Target, the ribosome-associated translation inhibitor RaiA from a Gemmatimonadota bacterium: MKVEIVARHCELDDALREKAESIVDRWPRYDSSASHARLAFDVQGSSHTVDAQVWRDRHEPVAAKGEGGDFRAALDEVDERIRRILRKDKQKRSKHQTEPADFPG

Starting minibinder, 77 residues: SSLVGMRLYRRSDGRYVLSAFFERDADGTIRVTIYDMNARLLAEEPNVPPADKKAVADRLAAAILADPDFRRSLEYQ

The site lay across the target's strands and the loop carrying Glu60 and Pro61. Binder Phe21, Tyr35, Met37 and Ala39 gathered around target Trp55, binder Met6 and Leu8 rested on the loop, and binder Glu23 formed a salt bridge with target Arg8. All structures and changes in binding came from computation, not experiment. Each design was built on and compared with the reference, the best one up to that point.

All told, the Ser1→Tyr design was predicted to bind about as well as the start. Binder Ser1 had made a backbone hydrogen bond to target Lys65, whereas the tyrosine only grazed target Arg8, Asp42, Gln44 and Asp51. The swap was not kept.

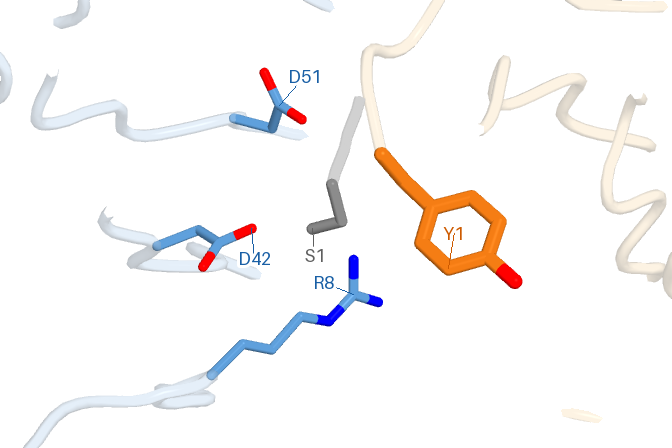
Ser1→Tyr, with the old side chain gray, the new one orange, and target Arg8, Asp42 and Asp51 blue. In every panel, a dashed line is a polar contact in that particular model; the discussion ignores those that don't recur across predictions.

Ser19→Pro, Phe21→Leu and Tyr35→Ile, when placed in the reference, shifted predicted binding unfavorably and were dropped. No reliable pose emerged. Binder Phe21 had lain against target Gln53 and Trp55, and Tyr35 against target Arg38 and Trp55. Losing both rings may have uncovered the tryptophan, or proline may have disrupted the binder's second strand.

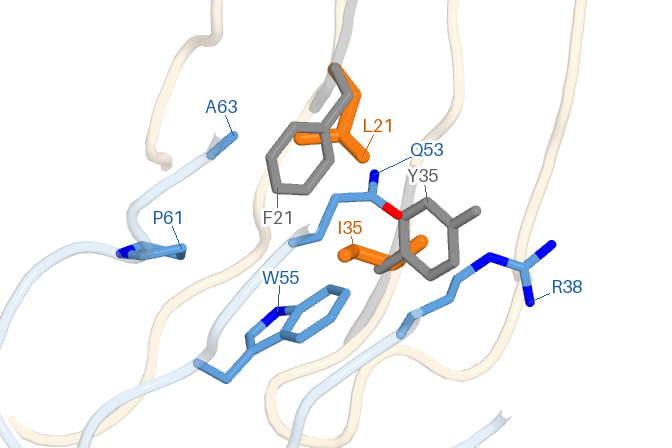
Tyr35→Ile and Phe21→Leu laid onto the earlier pose, with target Arg38, Gln53, Trp55, Pro61 and Ala63.

What Ala39→Met produced was weaker predicted binding, so alanine stayed. This binder loop residue had sat directly against target Trp55. The variant could not be placed with confidence, but a long side chain plausibly lacked room there.

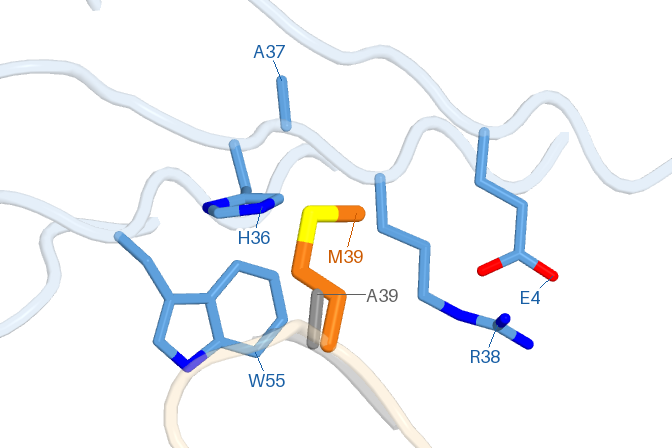
Ala39→Met laid onto the earlier pose, with target Glu4, His36, Ala37, Arg38 and Trp55.

Taken on its own, Arg71→Trp appeared to favor modelled binding strongly, and this design became the reference. Neither side chain, on the binder's second helix, touched the target consistently. The pose shifted, however, and binder Tyr16 came to rest on target Pro61. The effect was presumably indirect, and the contacts did not explain its size.

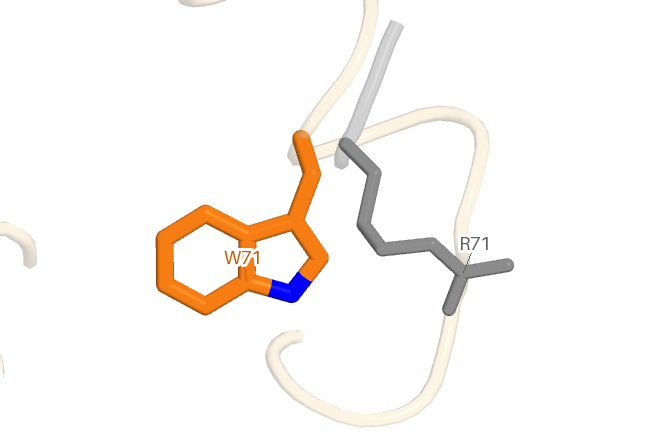
Arg71→Trp, with the old binder laid onto the new pose and no target residue close enough to draw.

Arg10→Leu was about neutral for predicted binding, leaving the reference unchanged. Arg10, on the binder's first strand, had formed a salt bridge with target Glu60, while leucine made no lasting contact. The bridge seemed to add little, as is common for charge pairs that compete with water.

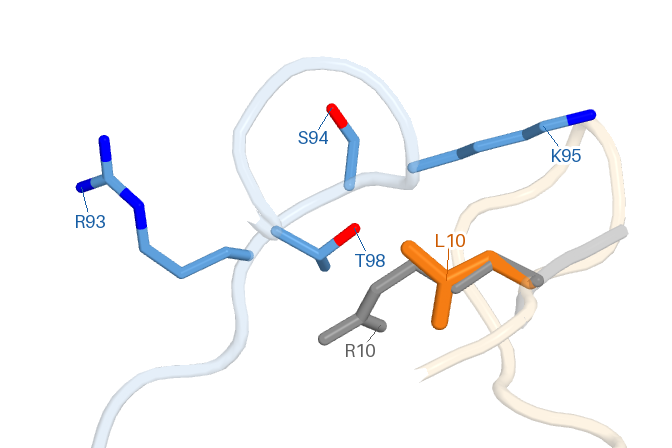
Arg10→Leu, with the old binder laid onto the new pose, beside target Arg93, Ser94, Lys95 and Thr98.

Overall, the Val56→Ala design was computed to bind much like the reference and was not adopted. On the binder's first helix, neither valine nor the smaller alanine engaged the target, which fitted the outcome.

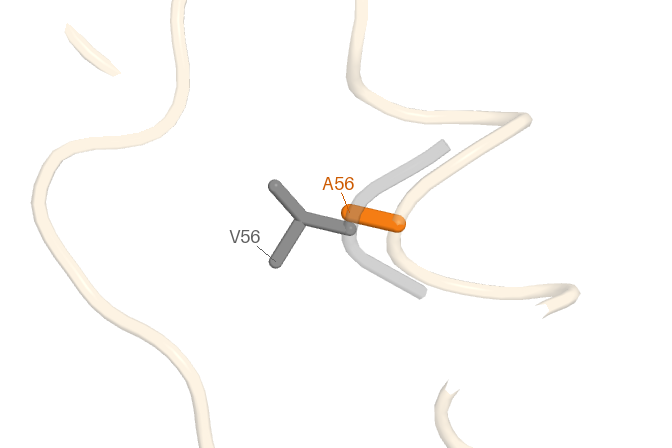
Val56→Ala, with no target residue near enough to show.

Tyr16→Gln, introduced into the reference, shifted predicted binding sharply for the worse and was rejected. From a binder loop, the tyrosine had covered target His59, Glu60 and Pro61. The variant had no dependable pose. Aromatic rings stack well on proline, and a flexible, polar glutamine probably could not replace that flat surface.

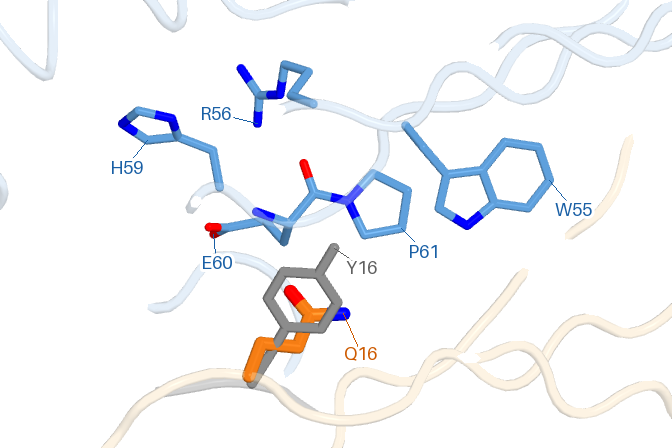
Tyr16→Gln laid onto the earlier pose, with target Trp55, Arg56, His59, Glu60 and Pro61.

What Ser2→Glu, Tyr16→Phe and Ala39→Gly produced together was far weaker predicted binding, with an uncertain pose, and none was kept. The swaps removed the serine that had hydrogen-bonded to target Lys65, the hydroxyl of the ring lying on the target loop, and the methyl that had touched target His36 and Trp55. Any of these could have mattered, so whether phenylalanine alone would serve remained open.

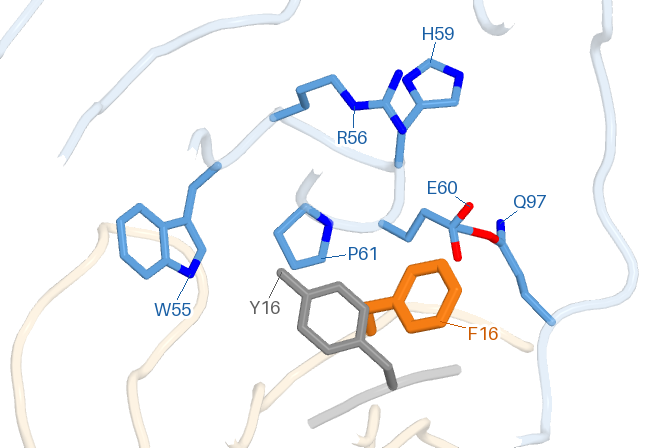
Tyr16→Phe with target Trp55, Arg56, His59, Glu60, Pro61 and Gln97.

Tried alone again, now in the reference carrying Trp71, Ala39→Met appeared to disfavor modelled binding heavily and was discarded. Alanine had nestled against target His36 and Trp55, and methionine once more gave no trustworthy pose. Losses in two backgrounds suggested a space suited to a small side chain.

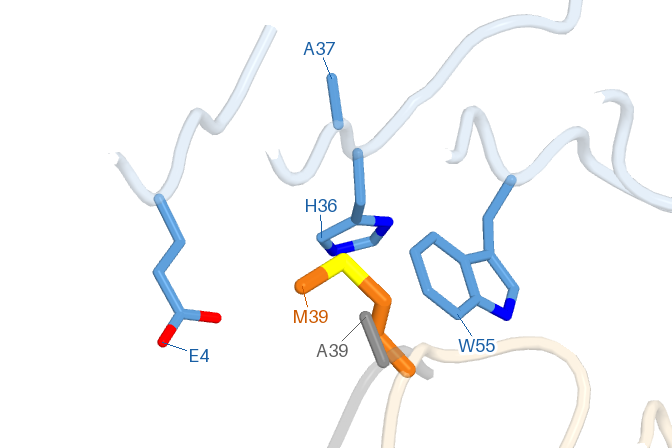
Ala39→Met with target Glu4, His36, Ala37 and Trp55.

The combination of Leu8→Thr, Arg10→Leu and Ala26→His was a large gain for predicted binding, and all three entered the reference. Binder Ala26, in a loop, had only brushed target Gln44. Histidine lay against target His9 and Gln44 and hydrogen-bonded to Asp42, using a ring that offers both surface and polar groups. Elsewhere contacts thinned: binder Thr8 stayed on target Glu60 but left Pro61, position 10 gave up its salt bridge, and binder Ser2 lost its bond to target Lys65. Histidine seemed the likeliest source of the gain, though no design isolated it.

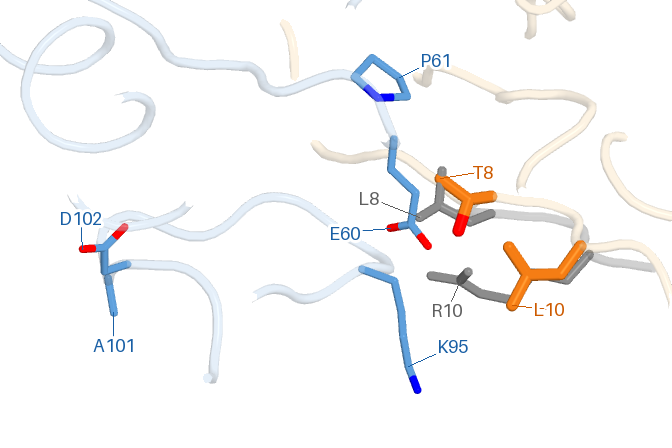
Leu8→Thr and Arg10→Leu with target Glu60, Pro61, Lys95, Ala101 and Asp102.

All told, the Leu3→Ile design was expected to bind more weakly, so leucine stayed on the binder's first strand. Isoleucine preserved the backbone hydrogen bond and packing with target Asp51 and also reached Gln53 and Phe103. Binder Ser1 gained a hydrogen bond to target Asp42, but binder Glu23 lost a salt bridge with target Arg38. Branching close to the backbone may have unsettled the fit despite the added contacts.

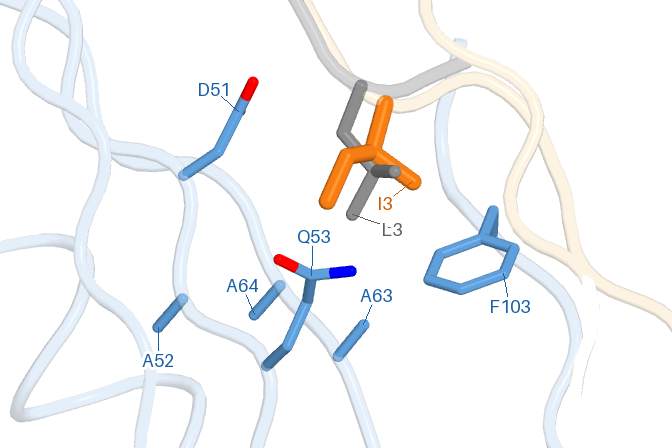
Leu3→Ile with target Asp51, Ala52, Gln53, Ala63, Ala64 and Phe103.

Thr8→Ser, Tyr35→Lys and Asp36→Asn, when placed in the reference, shifted computed binding very unfavorably and were dropped. On the binder's third strand, Lys35 still touched target Trp55 and added a hydrogen bond to Gln53, but it put a positive charge near target Arg38. Binder Ser8 hydrogen-bonded to target Glu60, and Asn36 made a backbone hydrogen bond with target Trp55. Binder Met37 replaced Tyr16 on target Pro61. Repulsion and lost aromatic packing may have outweighed both the new bonds and the parting of binder Arg15 from like-charged target Arg58.

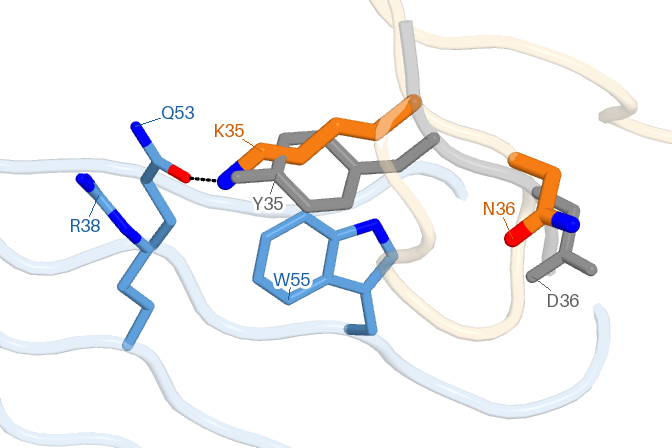
Tyr35→Lys and Asp36→Asn with target Arg38, Gln53 and Trp55.

What Leu3→Gln gave was weaker modelled binding, and it was set aside. Glutamine held the contacts with target Asp51 and added a hydrogen bond to target Gln53, but the pose moved. Since nonpolar isoleucine had also fallen short, leucine's shape probably mattered, beyond its hydrophobicity.

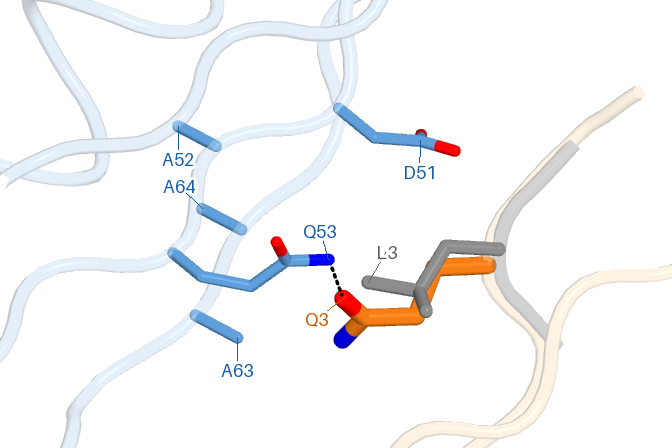
Leu3→Gln with target Asp51, Ala52, Gln53, Ala63 and Ala64.

Taken together, Val4→Tyr, Met6→Ala and Tyr76→Phe appeared to disfavor predicted binding greatly, and the reference stood. The pose was unresolved. Of the three binder residues, only Met6 on the first strand had been in steady contact, with target Pro61 and Phe103. Shortening it may have removed useful nonpolar packing, although the other swaps could have disturbed the binder's fold.

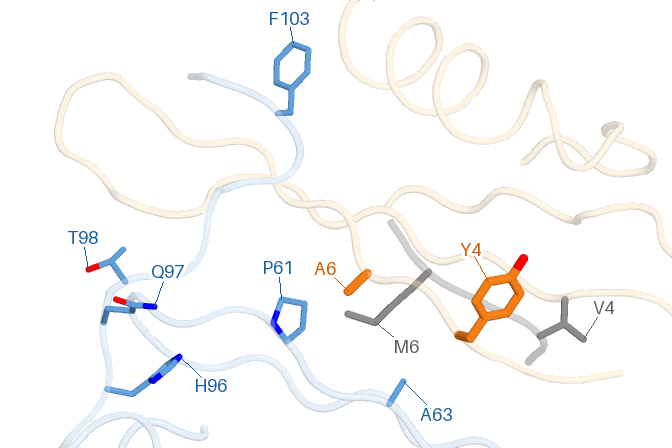
Met6→Ala and Val4→Tyr with target Pro61, Ala63, His96, Gln97, Thr98 and Phe103.

The set of Leu10→Arg, Tyr16→Leu and Glu23→Leu was a large loss for predicted binding and was not carried forward. Binder Arg10 regained its bridge to target Glu60. However, Leu16 reached target His59 and Glu60 without Pro61, and Leu23 traded salt bridges with target Arg8 and Arg38 for a faint touch on Asp51. The pose shifted, with binder Asp36 bonding to target Trp55, binder Met37 meeting target Pro61, and binder His26 leaving target His9. The missing acid and ring were both plausible causes.

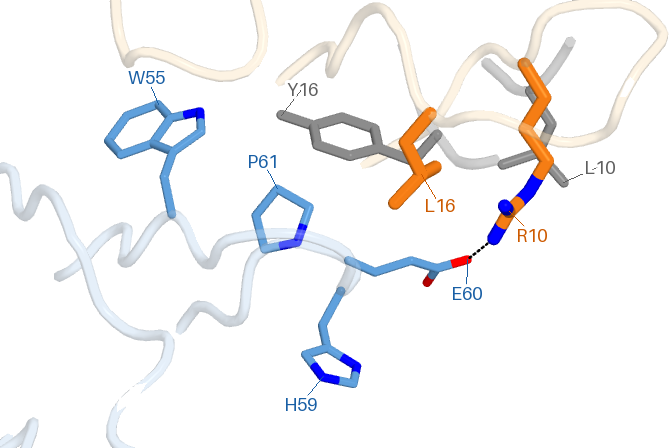
Tyr16→Leu and Leu10→Arg with target Trp55, His59, Glu60 and Pro61.

On balance, the Phe21→Trp design was predicted to bind more strongly, and it became the reference. On the binder's second strand, tryptophan kept phenylalanine's contacts with target Gln53, Trp55 and Pro61 and extended to Ala63. Binder Ser2 also recovered its hydrogen bond to target Lys65. The larger ring probably covered this mostly nonpolar patch more fully.

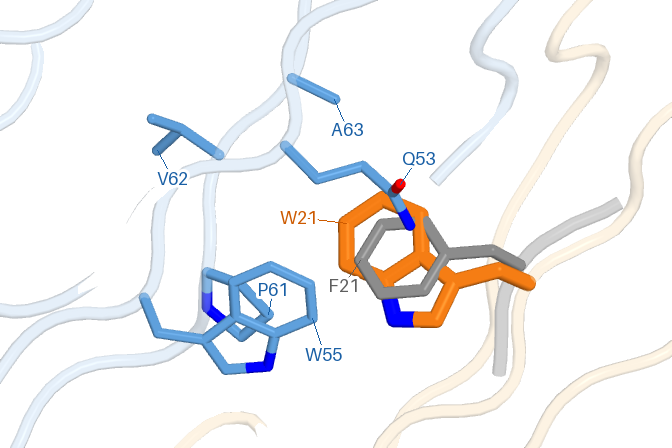
Phe21→Trp with target Gln53, Trp55, Pro61, Val62 and Ala63.

That design was the best overall, carrying Leu8→Thr, Arg10→Leu, Phe21→Trp, Ala26→His and Arg71→Trp. Its interface was modelled confidently, and its predicted binding was far better than the start's.

Final sequence: SSLVGMRTYLRSDGRYVLSAWFERDHDGTIRVTIYDMNARLLAEEPNVPPADKKAVADRLAAAILADPDFWRSLEYQ

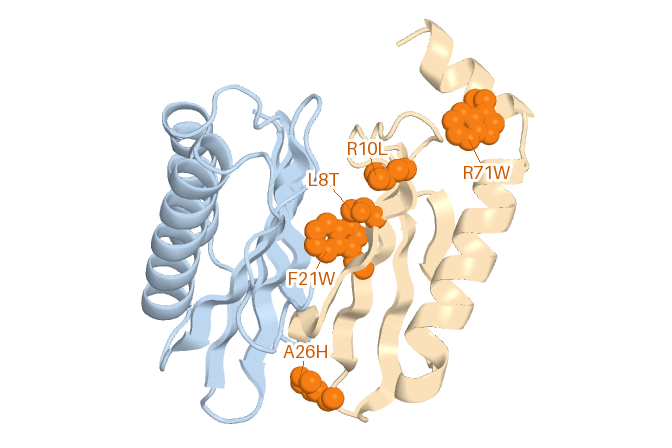
The whole final complex, with the target pale blue, the binder pale orange, and side chains that differ from the start as orange spheres.

The predictions favored a binder that covered target Trp55 and Pro61 with aromatic side chains: tryptophan at 21 and tyrosines at 16 and 35, with a small alanine at 39. They preferred leucine at 3 beside target Asp51 and, for unclear reasons, tryptophan at 71 outside the interface. Evidence for Tyr35 came only from combined swaps, as did that for nonpolar Met6 on target Pro61, acidic Glu23 facing target Arg8 and Arg38, and His26 bonding to target Asp42. The predictions argued against bulk at 39, removing the interface rings, and probably positive charge near target Arg38. A salt bridge to target Glu60 appeared dispensable, and extra hydrogen bonds were no assurance of tighter predicted binding.